Designing a nanobody against UPF0250 protein NOR51B_2089

The target is UPF0250 protein NOR51B_2089, from Gammaproteobacteria.

Target sequence: MSPQDPPKIEFPCPYPIKVVGRAGEALEVAIIEIFTRHADDFDQSLMQVRASRAGTFVSITIVIEATGSDQLSALHEDLMATGLVSMVI

Starting nanobody, numbered sequentially along the chain: QVQLQESGGGLVQAGGSLRLSCAASGSISILAVFGWYRQAPGKEREFVAAITAVGLANYADSVKGRFTISRDNAKNTVYLQMNSLKPEDTAVYYCAVDLTFNLDWDYWGQGTQVTVSS

Computed backbone of the complex, before any changes:
């Protein structure tokens, strides 16, 4: 690490997480369960859902008050482990 | 406002390795997500890999275990290490950045050609 390193993300902070997966009730149920475990401020009514043109895939954006990279990593791991998620960013 | 320039493409034998670089300049959010896409002749552009500001990576199934995305925030540079290359990896590889978190990929580079011979 050099003294000229770029600014770091300072936690806690609002952090948008985007989950991409196949459209369906199972995906939404899994997201709700996982985020409820990891994010105290999760509010499922605020999820922003965008469907692909064919409706086969959805992109779901959830903003949380992120507490650190460990939380974000745990969310990423649990979401990918469902087998329902193509990408978490 | 953001410019992306890829480099590191070339001709390589199957089983070989290449490392692509993407130098970013301009006003880049600390939360920006960087990605690599590729496009083979006659095919649609397809997702390869993406990396978040905290270093969490996503990969297309076709490249998992062979490709590694990384970023050097001090240099505003994103890398794609490509190992165990196959002829089907032949494509123009594009770097992209997503500043709005909509996966709309606001800015794209001009691409670098990767050709894998058998």
């Amino acid at each position: 690490m050099s003294p000229q390193d770029p600014p770091k993300i300072e936690f806690p902070c609002p952090y948008p997480i985007k989950v991409v997966g196949r459209a369906g009730e199972a995906l939404e149920v899994a997201i709700i369960e996982i985020f409820t475990r990891h994010a105290d401020d999760f509010d499922q009514s605020l999820m922003q859902v965008r469907a692909s043109r064919a409706g086969t895939f959805v992109s779901i954006t959830i903003v949380i008050e992120a507490t650190g990279s460990d939380q974000l990593s745990a969310l990423h791991e649990d979401l990918m482990a469902t087998g329902l998620v193509s990408m978490v960013i | 406002q953001v410019q992306l320039q890829e480099s590191g493409g070339g001709l390589v034998q199957a089983g070989g390795s290449l490392r692509l670089s993407c130098a970013a300049s301009g006003s880049i959010s600390i939360l920006a997500v960087f990605g690599w896409y590729r496009q083979a002749p006659g095919k649609e552009r397809e997702f390869v890999a993406a990396i978040t500001a905290v270093g969490l990576a996503n990969y297309a199934d076709s490249v998992k275990g062979r490709f590694t995305i990384s970023r050097d925030n001090a240099k505003n540079t994103v890398y794609l290490q490509m190992n165990s290359l196959k002829p089907e990896d032949t494509a123009v590889y594009y770097c992209a950045v997503d500043l709005t978190f909509n996966l709309d990929w606001d800015y794209w580079g001009q691409g670098t050609q990767v050709t894998v011979s058998s």

None of these binders has been made or tested, so every structure and binding effect is a prediction.

1. With T52S and N102Q, the binder likely ranks alongside the starting design, which remains the current lead. In CDR2, serine lacks threonine's methyl group but still rests against target I89. In CDR3, N102 only grazes the target, whereas the longer Q102 hydrogen-bonds to target R50 through side chain and backbone. Binder N58 meanwhile loses its bond to target H76, so gain and loss may cancel.

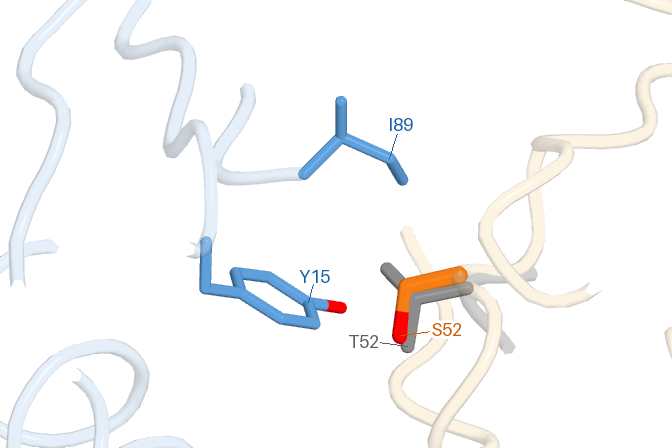
T52S with target Y15 and I89, showing the old side chain in gray, the new one in orange and target residues in blue. Dashes in these pictures mark polar contacts in a single prediction; the discussion ignores those that don't recur across predictions.

2. Should the binder carry L56F and F101M, its affinity is expected to fall. In CDR2, F56 covers the same helical patch as leucine: target L72, S73 and H76. M101 lies against target Y15 and P16 but lacks the backbone hydrogen bond that F101 makes to target K18. Binder A57 and N58 also lose their bonds to target H76, which may contribute to the decline.

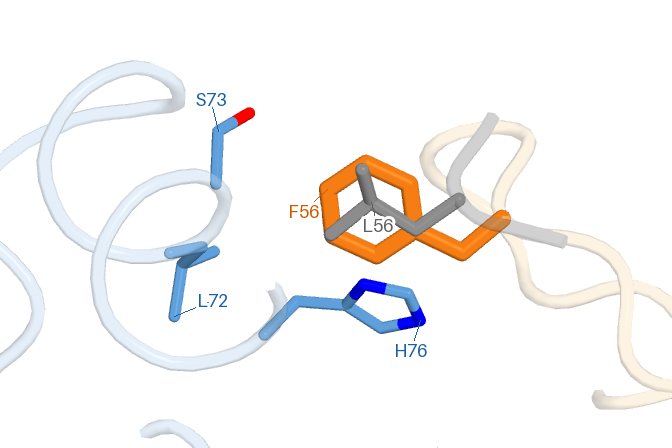
L56F with target L72, S73 and H76.

3. If T52S, V54P and L103P are applied, predicted binding goes down sharply, and no reliable complex emerges. In the current lead, V54 touches target L72, and L103 lies against target K18, M87 and I89. Proline restricts the backbone and removes its amide hydrogen, so it could distort either loop. The prolines are likelier culprits than T52S, which the first mutant tolerates.

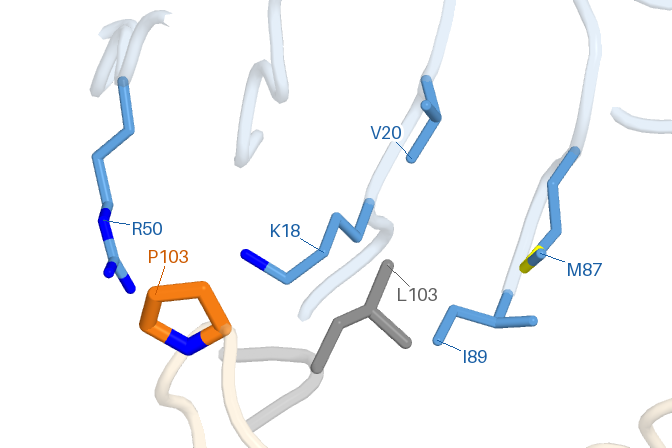
L103P overlaid on the earlier design's pose, with target K18, V20, R50, M87 and I89.

4. The mutant with V33R, L56R and F101Y is predicted to lose much of the current lead's strength. The original residues meet target I89, the helix around L72, and P16, respectively. Long, charged arginines may fit poorly on these largely nonpolar contacts, but the mutant's placement is too uncertain to show this.

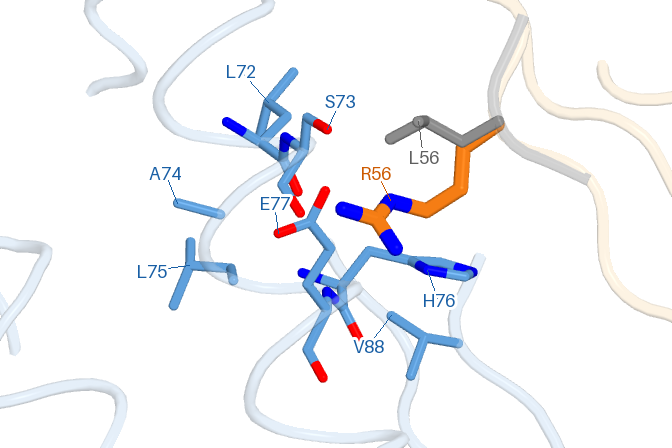
L56R overlaid on the earlier design's pose, with target L72, S73, A74, L75, H76, E77 and V88.

5. Versus the current lead, L31F with T52W binds far worse in the prediction, with no dependable binding position. L31 in CDR1 normally sits against target I9 and Y15, and T52 against target I89. Both mutations add bulk, and the jump from threonine to tryptophan seems especially hard to accommodate.

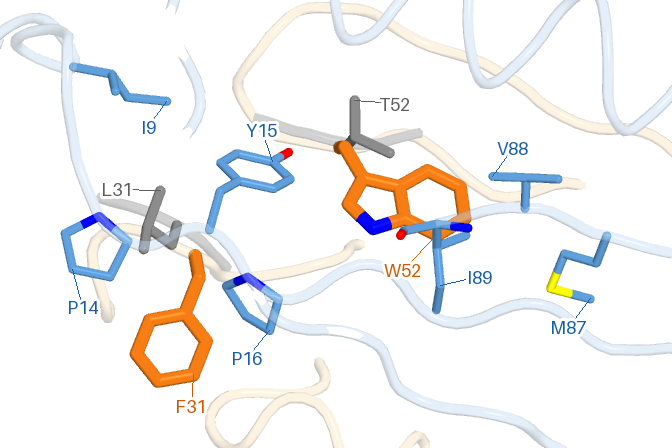
T52W and L31F overlaid on the earlier design's pose, with target I9, P14, Y15, P16, M87, V88 and I89.

6. On this prediction, N58S and L99N would make binding stronger, and the mutant becomes the current lead. S58 in CDR2 keeps asparagine's contact with target M87 and its hydrogen bond to the backbone of target V88, while giving up the bond to target H76. Position 99 has no lasting target contact before or after. A smaller side chain may suit the edge of the target's strand, but the contacts do not explain the gain.

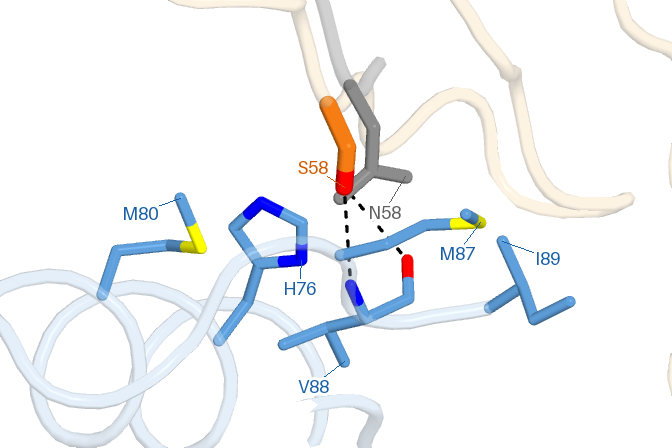
N58S with target H76, M80, M87, V88 and I89.

7. With A53P and V54S, the binder likely ranks far below the current lead. A53 only brushes target I9 and Y15, while V54 makes a hydrophobic contact with target L72. Proline may reshape CDR2 and serine offers less nonpolar surface, though no trustworthy model is available to separate these effects.

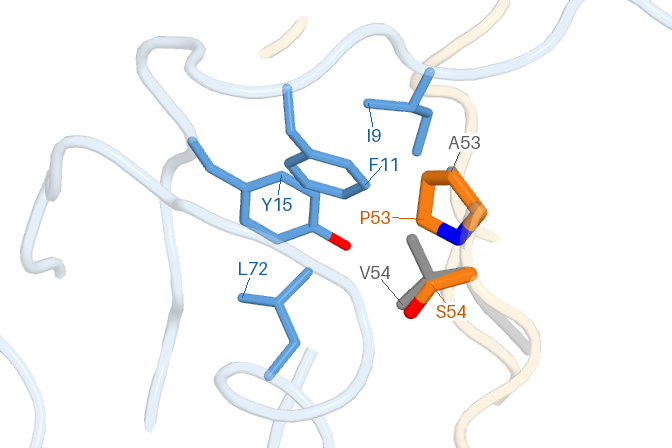
V54S and A53P with target I9, F11, Y15 and L72.

8. Should the binder carry I30Q and T52M, its affinity is expected to hold steady, and the current lead stays. Q30 trades isoleucine's packing on target K8 and I9 for a hydrogen bond to the K8 backbone. The flexible M52 reaches beyond target I89 to Y15 and V88, and binder V54 also picks up target Y15. The added packing may simply offset what position 30 gives up.

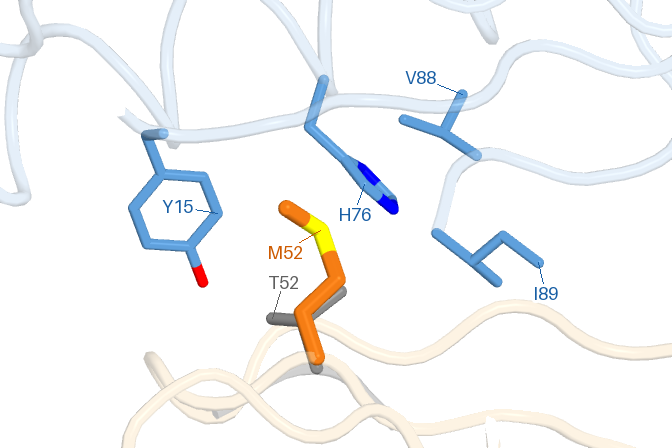
T52M with target Y15, H76, V88 and I89.

9. If L31V, L56M and N102Y are applied, computed binding drops steeply, and the complex cannot be modelled convincingly. Valine shortens the side chain facing target I9 and Y15, and methionine changes the shape presented to the target helix. Tyrosine adds bulk where the backbone of binder N102 bonds to target K18. Any of these could be responsible.

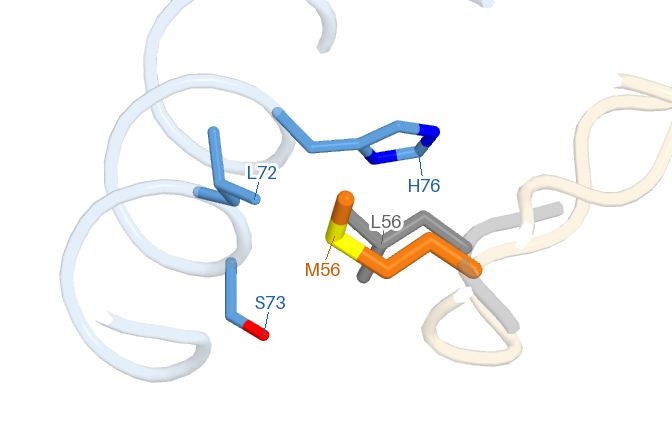
L56M with target L72, S73 and H76.

10. The interaction made by the V33Y and D98M mutant is predicted to be much weaker than the current lead's. V33 rests on target I89, which binder D98 only skims. Larger side chains may crowd this terminal residue of the target, although the mutant has no well-defined placement to confirm it.

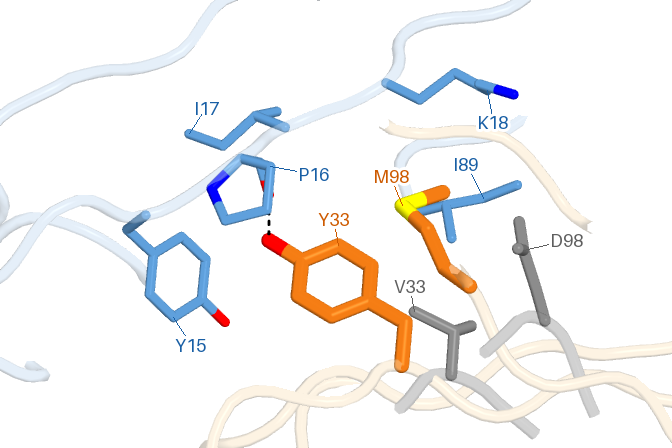
V33Y and D98M with target Y15, P16, I17, K18 and I89.

11. Versus the current lead, L56N with A57T is predicted to bind better, and both mutations are carried forward. N56 gives up leucine's packing on target L72, stays against S73 and H76, and adds a hydrogen bond to S73. T57 preserves the backbone bond to target H76, and binder V54 gains contact with target S69. A compact polar group plausibly suits the serine and histidine on this helix face.

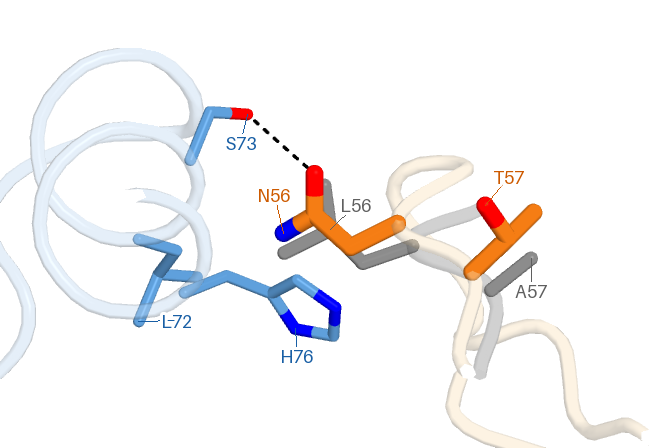
L56N and A57T with target L72, S73 and H76.

12. On this prediction, T57M and F101K would make binding stronger, giving a new current lead. M57 keeps the bond to target H76, which is made by the binder's backbone. Like phenylalanine, K101 lies against target Y15 and P16, and it adds a hydrogen bond to the P16 backbone. Lysine's hydrocarbon stem and polar tip allow both roles, which may outweigh binder T52 slipping off target I89.

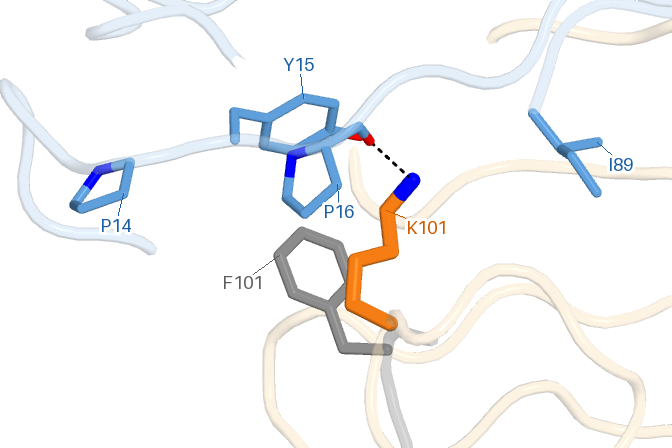
F101K with target P14, Y15, P16 and I89.

13. With A53G and L103Y, the binder likely ranks far below the current lead. Position 53 is marginal to the interface either way. L103, however, now nestles against target P16, I17, K18 and T61, with its backbone bonded to K18. Y103 merely grazes target K18 and R50, and binder K101 loses target Y15. The ring probably does not fit where leucine does and displaces CDR3.

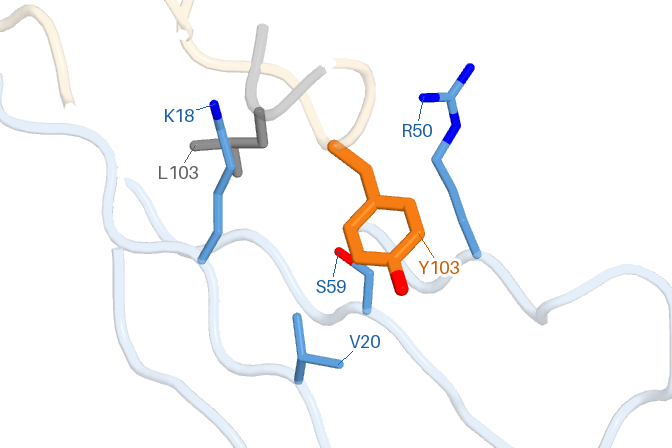
L103Y, with the old binder overlaid on the new pose, beside target K18, V20, R50 and S59.

14. Should the binder carry T52F and L103V, its affinity is expected to fall greatly, and no credible binding arrangement is found. T52 lightly touches target Y15, V88 and I89, where a rigid ring may be too much. Valine, shorter than leucine and branched nearer the backbone, may fail to fill the site around target I17 and K18.

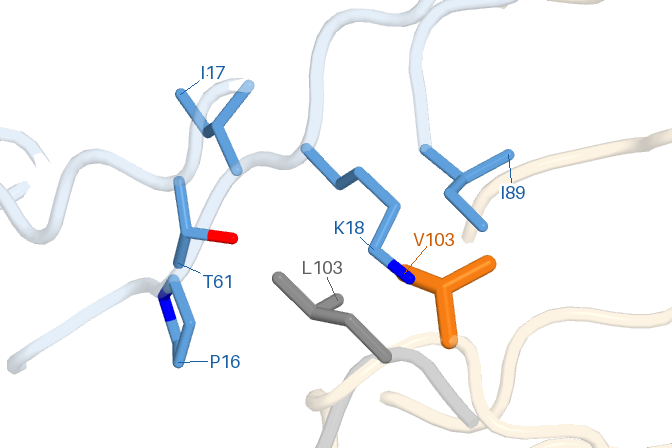
L103V overlaid on the earlier design's pose, with target P16, I17, K18, T61 and I89.

15. If N56Y and S58T are applied, predicted binding goes far down. N56 in the current lead bonds to target S73 and the L72 backbone, whereas Y56 only leans on target H76. T58 loses serine's bond to the target V88 backbone and hardly meets M87. Binder M57 loses its bond to target H76, and L103 its contact with target T61. A new salt bridge from binder D104 to target K18 apparently cannot compensate for the loosened CDR2.

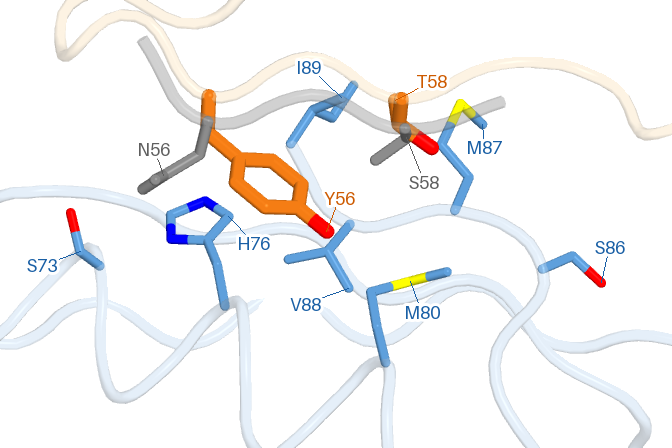
N56Y and S58T with target S73, H76, M80, S86, M87, V88 and I89.

16. The mutant with N56S and K101V is predicted to lose a great deal of strength against the current lead. S56 touches only target H76, perhaps being too short for asparagine's hydrogen bonds. V101 retains contact with target P16 but loses Y15 and the bond to the P16 backbone. Binder T52 regains target I89 and D104 pairs with target K18, yet reach at the mutated positions seems to matter more.

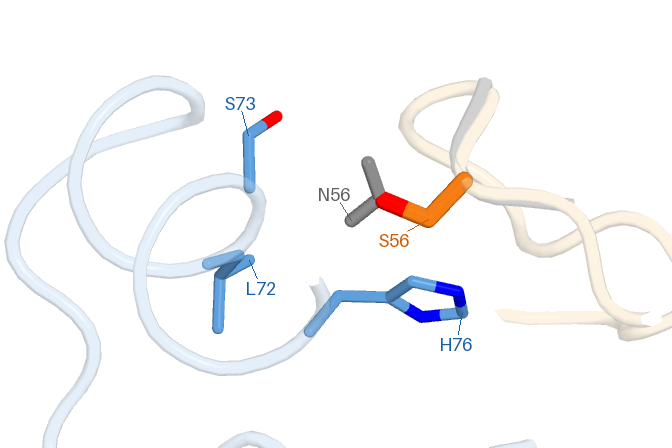
N56S with target L72, S73 and H76.

17. Versus the current lead, the combination of I30V, V33Y and M57T binds far worse in the prediction. Each position keeps its contacts: 30 with target P7, K8 and I9, 33 with target I89, and 57 with target H76. The visible loss is binder W105 packing on target I89. Tyrosine may crowd it out, consistent with the other enlargements at position 33, though none is tested alone.

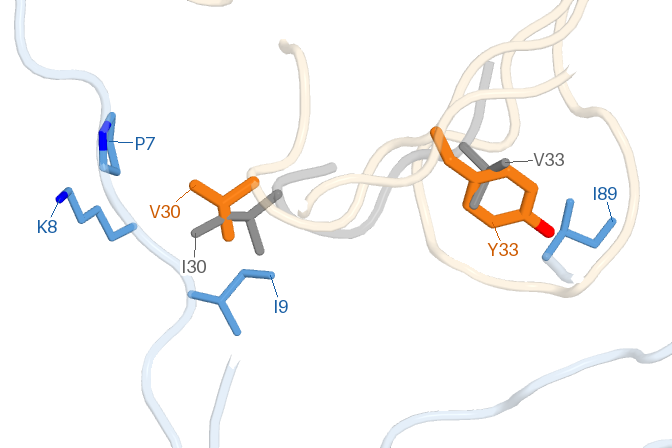
I30V and V33Y with target P7, K8, I9 and I89.

18. On this prediction, I30L, A53W and K101M would make binding much weaker, leaving the binder's position unresolved. Leucine reshapes the contact with target P7, K8 and I9, and tryptophan adds great bulk near I9. Methionine lacks lysine's polar tip for bonding to the target P16 backbone. Their separate contributions are unknown.

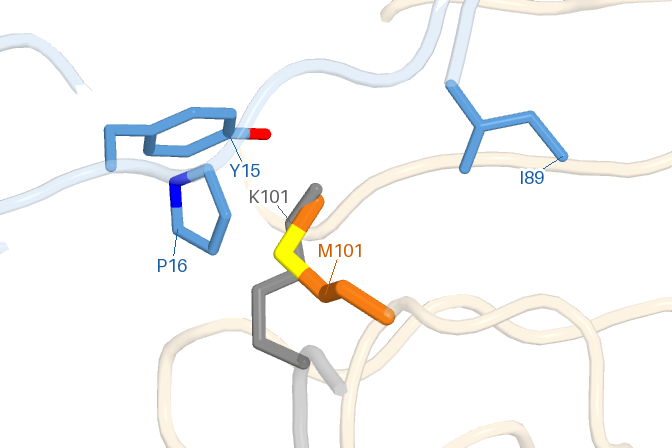
K101M overlaid on the earlier design's pose, with target Y15, P16 and I89.

19. With I30V, L31Y and N56D, the binder likely ranks above the current lead, and all are kept. V30 still covers target P7, K8 and I9, and Y31 takes over leucine's contacts with target I9 and Y15. D56 retains the packing on target S73 and H76 and the hydrogen bond to S73, but not the bond to the L72 backbone. A broader ring or a carboxylate accepting serine's hydrogen could help, but the contacts do not settle the cause.

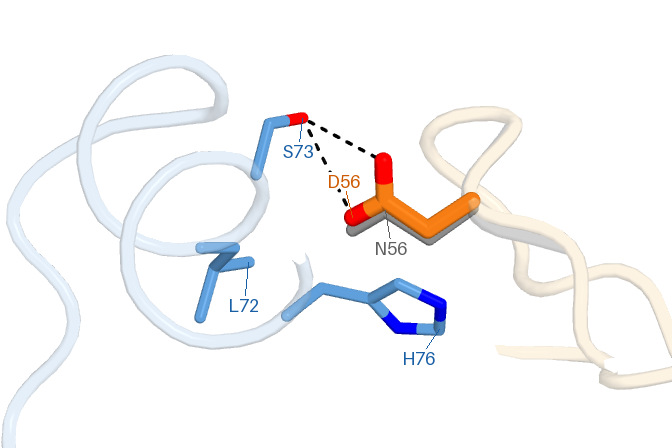
N56D with target L72, S73 and H76.

That mutant is the best design overall. It differs from the start by I30V, L31Y, L56D, A57M, N58S, L99N and F101K, and is predicted to bind far better, with a confidently modelled interface.

Final sequence: QVQLQESGGGLVQAGGSLRLSCAASGSISVYAVFGWYRQAPGKEREFVAAITAVGDMSYADSVKGRFTISRDNAKNTVYLQMNSLKPEDTAVYYCAVDNTKNLDWDYWGQGTQVTVSS

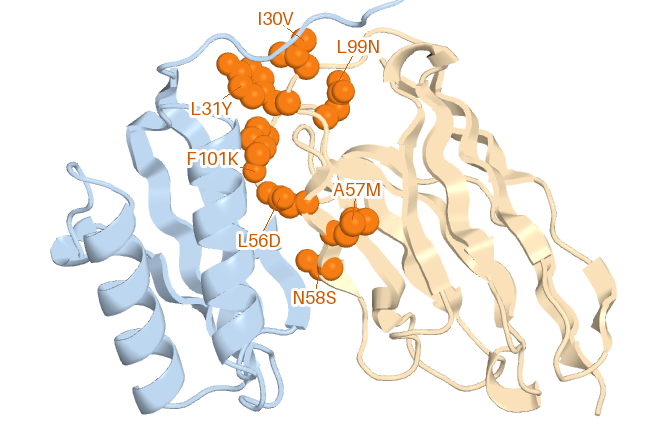
The whole final complex, with the target in pale blue, the binder in pale orange and side chains that differ from the start as orange spheres.

What does this target want from a binder? Since mutations always come in groups, preferences at individual positions are inferences. In CDR1, the predictions favor a branched hydrophobic residue at 30 against target P7, K8 and I9, and tyrosine at 31 against target I9 and Y15. They favor a small valine at 33, sharing target I89 with binder W105.

In CDR2, they favor valine at 54 and aspartate or asparagine at 56, sized to hydrogen-bond to S73 on the target helix. Position 57 holds target H76 through its backbone and accepts several side chains. Serine at 58 bonds to the target V88 backbone and joins framework F47 against target M87. In CDR3, they favor lysine at 101, along target Y15 and P16, and leucine at 103, against target P16, I17, K18 and T61.

The predictions disfavor mutants with large residues at binder position 33, aromatic rings at 52 or 56, prolines at 53 or 54, or any tested replacement of L103. Extra contacts elsewhere, such as the salt bridge to target K18, are not predicted to make up for losing the hydrogen bonds that anchor CDR2.